Target: Response regulatory domain-containing protein, from Bacteria

Target sequence: MPGKILVVDDDPDILDAISMILESQGYTVATARDGIEGLATLKAENPDLMILDLMMPKMDGFAVCKELQDPRWAKYKDIPILILTSVREEASRRRYELETGLELDVDDYVEKPMSPDVLLERVGILIKKRKH

Starting nanobody (VHH) sequence: QVQLVESGGGLVQAGGSLRLSCAASGRTDDTVGMGWFRQAPGKEREFVAAINLYLDSTYYADSVKGRFTISRDNAKNTVYLQMNSLKPEDTAVYYCAALENISWFPSESDVAYWGQGTQVTVSS

Structure prediction before any mutation:
Amino acid sequence: MPGKILVVDDDPDILDAISMILESQGYTVATARDGIEGLATLKAENPDLMILDLMMPKMDGFAVCKELQDPRWAKYKDIPILILTSVREEASRRRYELETGLELDVDDYVEKPMSPDVLLERVGILIKKRKH
Amino acid sequence: QVQLVESGGGLVQAGGSLRLSCAASGRTDDTVGMGWFRQAPGKEREFVAAINLYLDSTYYADSVKGRFTISRDNAKNTVYLQMNSLKPEDTAVYYCAALENISWFPSESDVAYWGQGTQVTVSS
Repeated sequence: MPGKILVVDDDPDILDAISMILESQGYTVATARDGIEGLATLKAENPDLMILDLMMPKMDGFAVCKELQDPRWAKYKDIPILILTSVREEASRRRYELETGLELDVDDYVEKPMSPDVLLERVGILIKKRKH
Repeated sequence: QVQLVESGGGLVQAGGSLRLSCAASGRTDDTVGMGWFRQAPGKEREFVAAINLYLDSTYYADSVKGRFTISRDNAKNTVYLQMNSLKPEDTAVYYCAALENISWFPSESDVAYWGQGTQVTVSS
């Protein structure tokens, strides 16, 4: 059984494209269009992996990462997080650390654009690790 | 349109406490957070505290962590800032803010509506 993946991105074309790629491999996909909906869907669906964009309205992906470090979310701490965003990784990590004093605690970081093969490889790695 | 009315400011001695209130009225369904900013004389307005209206998560500037507590009363559409262990450096005009976005560190760019402000003066 391949698993359930939550994809959080404000761009509906990105959600559709990623959903099609993941569903072609047998994953069940849930989607959300901002960080507030993303966290609500995380609770409701309890996925095996969350793919998270950083630049979103209402609640951005950085705020989602910070929220998930709160003890209230400890039940979901084992769900891996793959960042999928057009923001460069080193810039994101430096900015997050400078402004919060914390490390950006995510399991992988993939910059857009990416090939379907790269996405599927990275997702597969994270899904296998969690089920260990 | 959202209107924000602050109350509870005043003069207090160092080490004392004050509780600020901010009542919100109007259409608040696009508001994702509420919070407080402050501006001391001759300084830029700075973030103090915020609460996520959907998650009840709270956020604090480092300078107030452990001393200030933000909370809300959903039935009254009211947000509170409990300020304990006040210092002269906390002297400022405190503004209630309605946030249209939550970033991990709220800034003025996240604010859609401002209150008029209430003065807090902490004497030594």

The structures discussed here were computer models of the target and binder together, and every binding outcome was a prediction drawn from those models, not a laboratory measurement.

## Variant 1: I102F

The starting design served as the first baseline, with residues numbered sequentially along each chain. I102F, in the binder's CDR3, was inferior to it by the score, so the baseline stayed. Ile102 had packed against the target's Met59, while its backbone hydrogen-bonded with the backbones of the target's Lys58 and Asp60. The model did not place Phe102 reliably, so its own contacts are unknown. A plausible reason is size: a bulky aromatic ring may be harder to fit beside Met59 than the slimmer aliphatic chain.

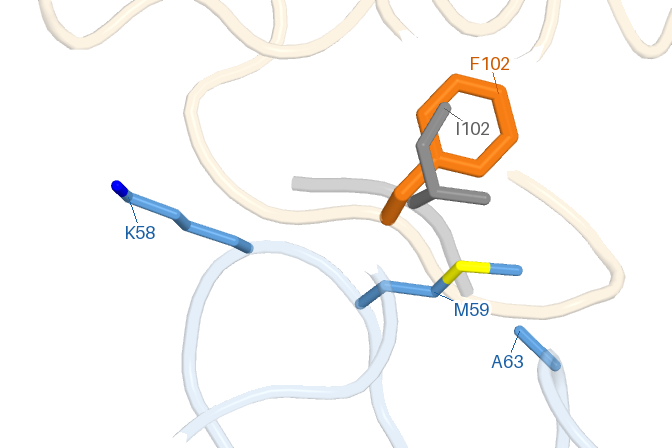
Close-up of I102F, with the old binder side chain in gray, the new one in orange and the target's Lys58, Met59 and Ala63 in blue. Dashes in these pictures mark polar contacts in a single prediction; only those that persist from model to model count as bonds in the text.

## Variant 2: L55V

In CDR2, L55V was a poorer predicted binder than the baseline and was not carried forward. The binder's Leu55 had packed on the target's Met59 and on the carbon chain of its Glu67, and its backbone had hydrogen-bonded to the target's Arg72. Val55 could not be positioned with confidence. Valine is as greasy as leucine but shorter, so the likeliest explanation is lost reach across this patch.

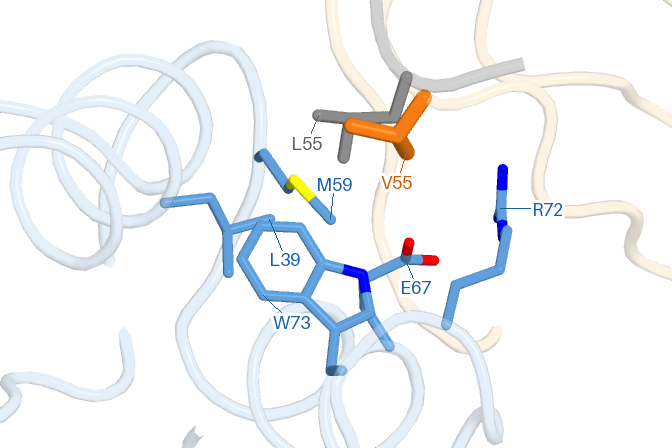
Close-up of L55V beside the target's Leu39, Met59, Glu67, Arg72 and Trp73.

## Variant 3: I102Y

This substitution returned to CDR3 position 102, exchanging isoleucine for tyrosine. It was predicted to diminish binding, and the baseline was kept. The contacts at stake were again the packing on the target's Met59 and the backbone pairing with Lys58 and Asp60. Tyr102 had no dependable modeled position. Tyrosine combines a large ring with a polar hydroxyl, and its bulk, at least, probably suits this spot less well than isoleucine.

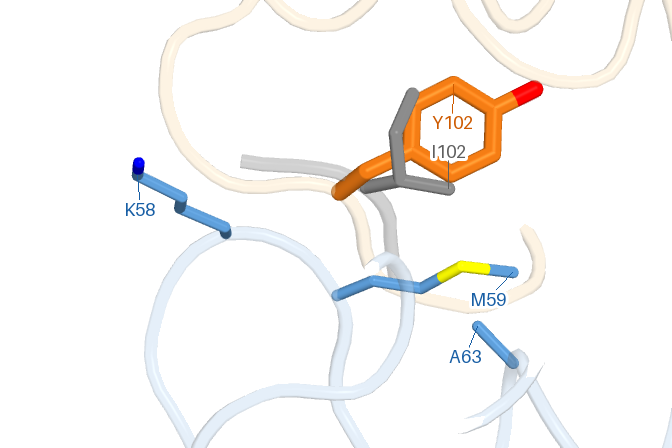
Close-up of I102Y beside the target's Lys58, Met59 and Ala63.

## Variant 4: S103H

One position further along CDR3, S103H was level with the baseline by the score, and the baseline remained in place. Ser103 had made only glancing contact with the target's Asp60 and Ala63. The placement of His103 was uncertain, so no new interaction can be claimed for it. With so little contact at stake, a neutral prediction is unsurprising.

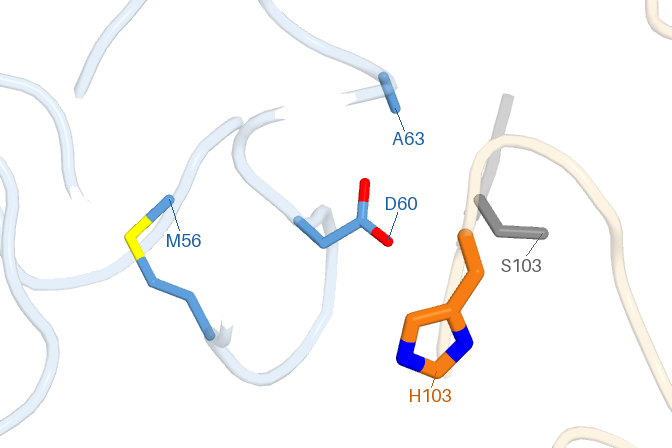
Close-up of S103H beside the target's Met56, Asp60 and Ala63.

## Variant 5: L55F

L55F, in CDR2, was superior to the baseline by the score and became the new baseline. Leu55 had touched the target's Met59 and Glu67. Phe55 kept both, added packing on Ile36, Leu39 and Trp73, and retained the backbone hydrogen bond to Arg72. Elsewhere, the binder's Phe105 gained packing on the target's Glu99. The larger aromatic surface probably helped by covering more of the target's greasy patch.

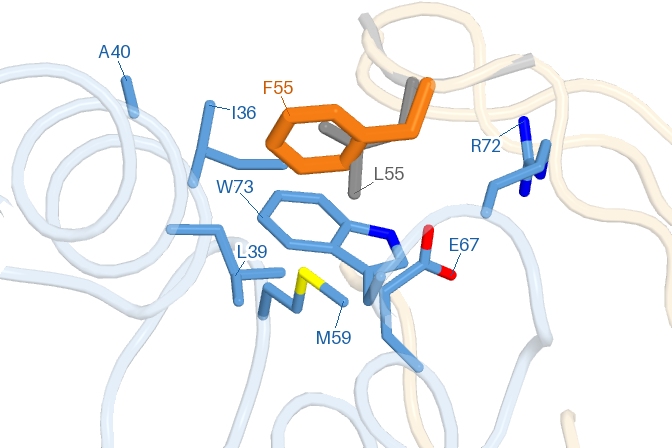
Close-up of L55F beside the target's Ile36, Leu39, Ala40, Met59, Glu67, Arg72 and Trp73.

## Variant 6: N52S, F55Y, S57D

These three CDR2 substitutions were tested together, and the predicted effect was strongly negative; none was carried forward. In the baseline, Asn52 had lightly brushed the target's Ile36 and Met59, Phe55 had packed across the hydrophobic patch, and Ser57 had hydrogen-bonded to the target's Glu67 and Arg72. None of the three new side chains was placed reliably. One possible contributor is Asp57, whose negative charge would sit near the like-charged Glu67, but the combination cannot show how much each change mattered.

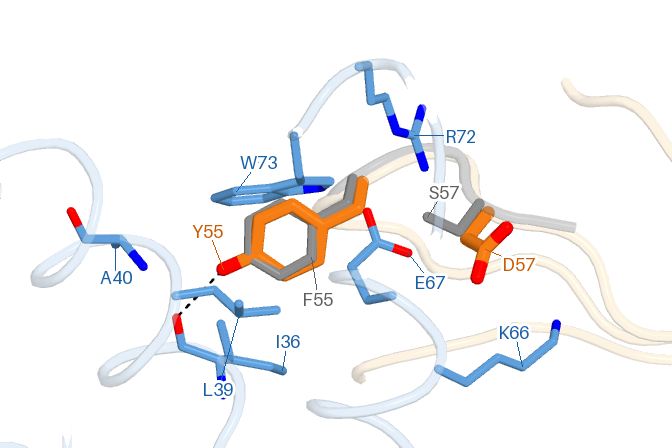
Close-up of F55Y and S57D beside the target's Ile36, Leu39, Ala40, Lys66, Glu67, Arg72 and Trp73.

## Variant 7: S57E, Y59F, S103T

This variant joined two CDR2 substitutions to one in CDR3, and was a far poorer predicted binder than the baseline, which stood. Ser57 had hydrogen-bonded to the target's Glu67 and Arg72, Tyr59 had packed on its Lys66, and Ser103 had only skimmed Asp60 and Ala63. The modeled positions of all three replacements were unreliable. Glu57 would bring negative charge close to the target's Glu67, a plausible liability, though the blame cannot be assigned from this variant alone.

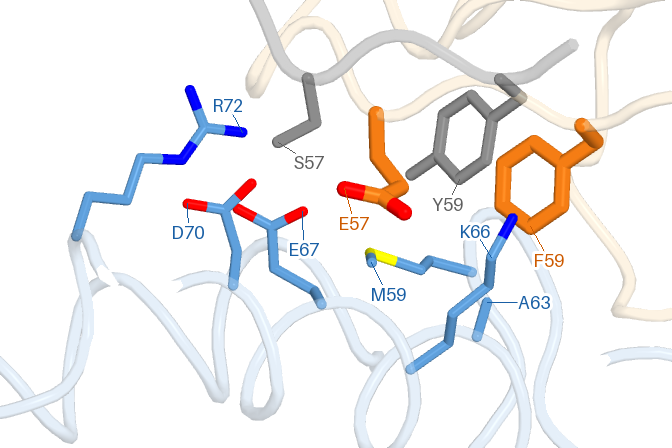
Close-up of S57E and Y59F beside the target's Met59, Ala63, Lys66, Glu67, Asp70 and Arg72.

## Variant 8: S57D

Here S57D was tested alone in CDR2. It was predicted to diminish binding by a wide margin, and the baseline was unchanged. Ser57 had hydrogen-bonded to both Glu67 and Arg72 on the target, whereas Asp57 had no trustworthy placement. Aspartate could in principle attract Arg72, but it would also face repulsion from Glu67; small, neutral serine avoids that conflict. This single change was enough for a large predicted loss.

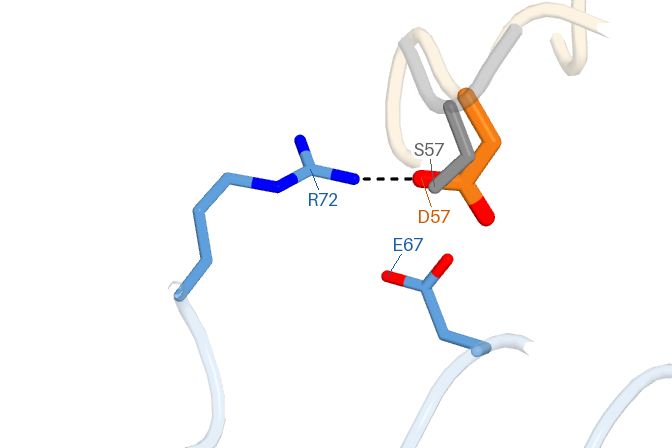
Close-up of S57D beside the target's Glu67 and Arg72.

## Variant 9: V32I, F55L, W104F

With one substitution in each CDR, this variant was inferior to the baseline by the score, and all three changes were dropped. Ile32 kept the target's Lys58 and added packing on Ile36. Leu55 kept Met59, Glu67 and the backbone hydrogen bond to Arg72, but gave up Ile36, Leu39 and Trp73. Phe104 lost Trp104's contact with Arg95 while gaining Ala63 and Lys66. The reduced hydrophobic coverage at position 55 may have contributed, but the three effects cannot be separated.

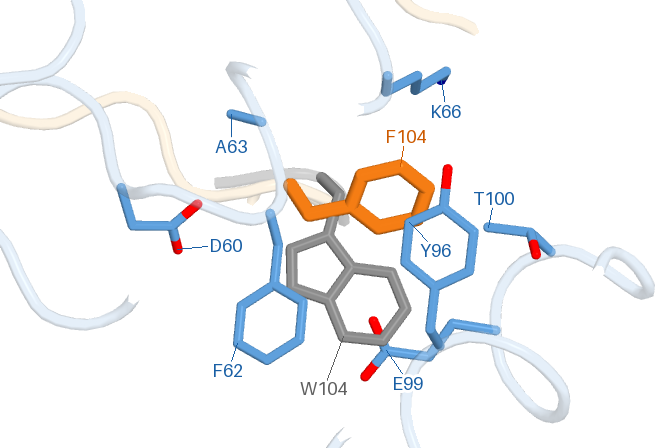
Close-up of W104F beside the target's Asp60, Phe62, Ala63, Lys66, Tyr96, Glu99 and Thr100.

## Variant 10: S57R

S57R placed a long, positively charged side chain in CDR2. The predicted effect was negative, and large, so the baseline held. Ser57's hydrogen bonds to the target's Glu67 and Arg72 were again the interactions at risk, and Arg57 could not be placed confidently. Arginine might attract Glu67, but it would bring its charge and bulk close to the like-charged Arg72, a likely reason for the loss.

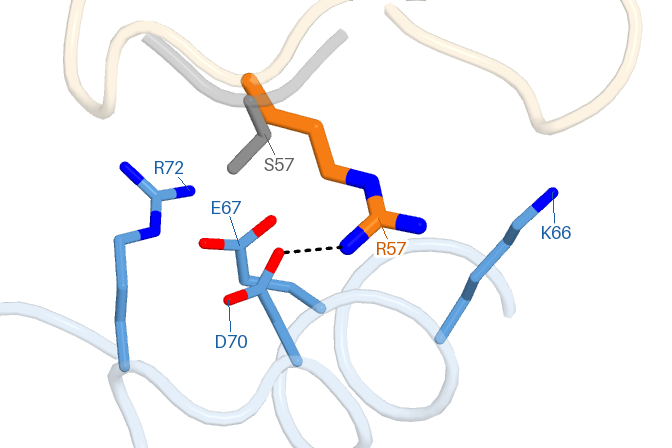
Close-up of S57R beside the target's Lys66, Glu67, Asp70 and Arg72.

## Variant 11: F105I

Near the end of CDR3, F105I was predicted to bind about as well as the baseline, which was retained. Phe105 had packed on the target's Arg95 and Glu99; Ile105 kept only Glu99. Losing the ring and the Arg95 contact therefore carried no clear predicted cost, perhaps because this position added little to begin with.

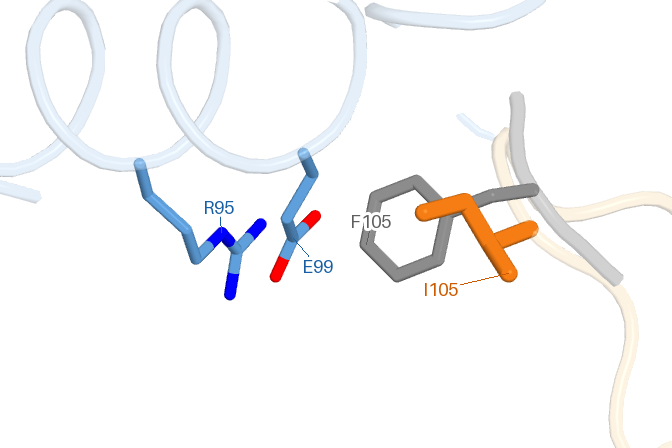
Close-up of F105I beside the target's Arg95 and Glu99.

## Variant 12: W104L

In CDR3, W104L was a better predicted binder than the baseline and replaced it. Trp104 had packed on the target's Phe62, Arg95, Tyr96, Glu99 and Thr100. Leu104 gave up Arg95, gained Lys66 and kept the rest. The contact list changed too little to explain the gain by itself; a compact, non-aromatic side chain may simply suit this mixed surface better.

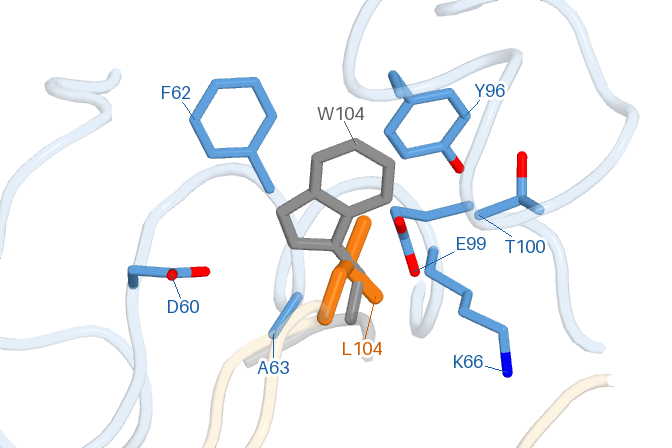
Close-up of W104L beside the target's Asp60, Phe62, Ala63, Lys66, Tyr96, Glu99 and Thr100.

## Variant 13: D30P

D30P, in CDR1, made no meaningful difference by the score, and the baseline was not replaced. Neither Asp30 nor Pro30 had a lasting contact with the target. The neutral prediction fits a position outside the working interface.

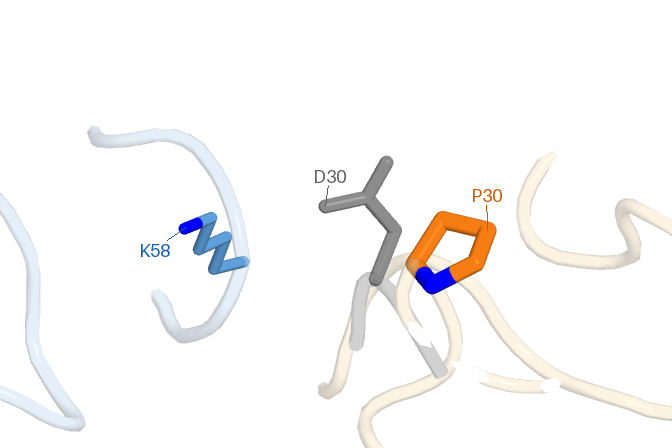
Close-up of D30P, with the target's Lys58 as the nearby reference.

## Variant 14: L104F

L104F put an aromatic ring back at CDR3 position 104. It was predicted to diminish binding, and Leu104 stayed in the baseline. Phe104 still packed on the target's Phe62, Lys66, Tyr96, Glu99 and Thr100, and its backbone even gained a hydrogen bond to Asp60. The contacts therefore do not explain the loss; the ring's bulk may be less well accommodated than leucine.

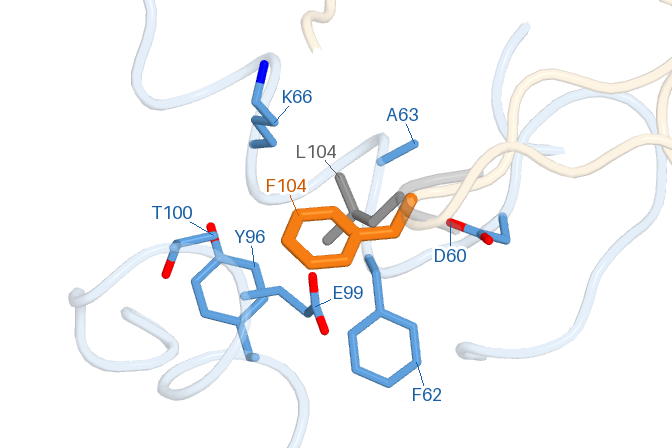
Close-up of L104F beside the target's Asp60, Phe62, Ala63, Lys66, Tyr96, Glu99 and Thr100.

## Variant 15: N101L

N101L, in CDR3, was predicted to boost binding by a large margin and became the new baseline. Asn101's side chain had hydrogen-bonded to the backbone of the target's Lys58. Leu101 lost that bond but packed on Pro57, Lys58 and Met59. Nearby, the binder's Ser103 gained a hydrogen bond to Asp60, and its Phe105 gained packing on Phe62. A greasy side chain probably suits this largely nonpolar loop better than a polar amide.

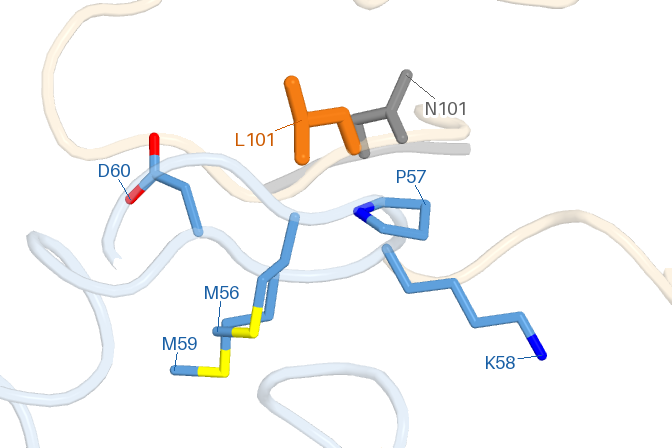
Close-up of N101L beside the target's Met56, Pro57, Lys58, Met59 and Asp60.

## Variant 16: F55L, S103K, F105M

This variant combined one CDR2 substitution with two in CDR3. It was superior to the baseline by the score, and all three changes were carried forward. Leu55 exchanged Phe55's packing on the target's Ile36, Leu39 and Trp73 for Met59 and Glu67, keeping the backbone hydrogen bond to Arg72. Lys103 replaced Ser103's hydrogen bond to Asp60 with packing against it, while Met105 kept Glu99 but lost Phe62 and Arg95. Val32 gained Ile36, and Leu104 exchanged Thr100 for Ala63. Lysine's positive charge near Asp60 is a plausible benefit, but the gain belongs to the set.

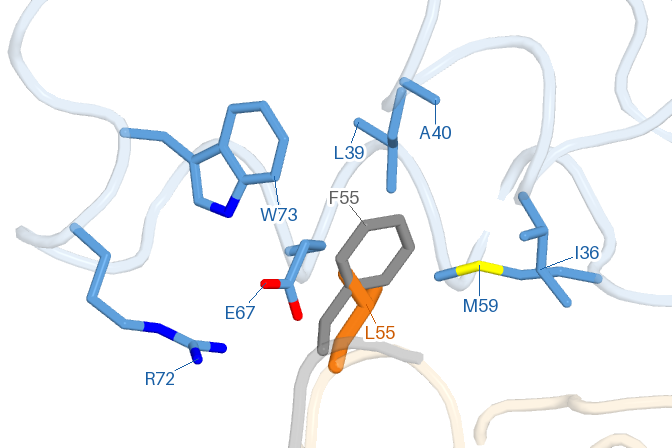
Close-up of F55L beside the target's Ile36, Leu39, Ala40, Met59, Glu67, Arg72 and Trp73.

## The overall best design

The last variant was the best overall, and its predicted binding was far better than that of the starting design. It differed from the start by N101L, S103K, W104L and F105M; position 55 had returned to leucine.

Final nanobody sequence: QVQLVESGGGLVQAGGSLRLSCAASGRTDDTVGMGWFRQAPGKEREFVAAINLYLDSTYYADSVKGRFTISRDNAKNTVYLQMNSLKPEDTAVYYCAALELIKLMPSESDVAYWGQGTQVTVSS

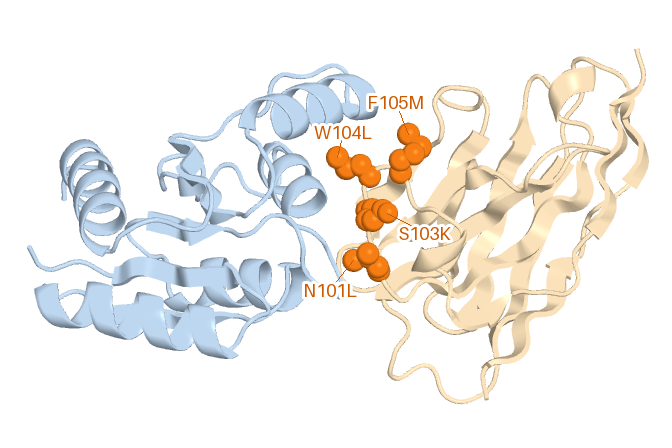
The whole final complex, with the target in pale blue, the binder in pale orange and the side chains that differ from the start as orange spheres.

## What this target wants from a binder

The predictions favor a CDR3 that lays aliphatic side chains along the target's Pro57–Met59 loop and the neighboring helices. Leucine at 101 brought the clearest single gain. Isoleucine at 102 was preferred to phenylalanine or tyrosine, and leucine at 104 to tryptophan or phenylalanine, so large aromatic rings are best avoided at both.

In CDR2, the predictions favor keeping Ser57, small and uncharged, between the target's Glu67 and Arg72. Aspartate and arginine each caused a large predicted loss alone, and glutamate did so in combination. Position 55 needs a hydrophobic side chain larger than valine; whether leucine or phenylalanine is better remains open, since phenylalanine won alone but leucine returned within a successful set.

Positions 103 and 105 looked more tolerant. Lysine near Asp60 and methionine near Glu99 are reasonable choices, though their benefit was never isolated. Position 30 offered no evident leverage.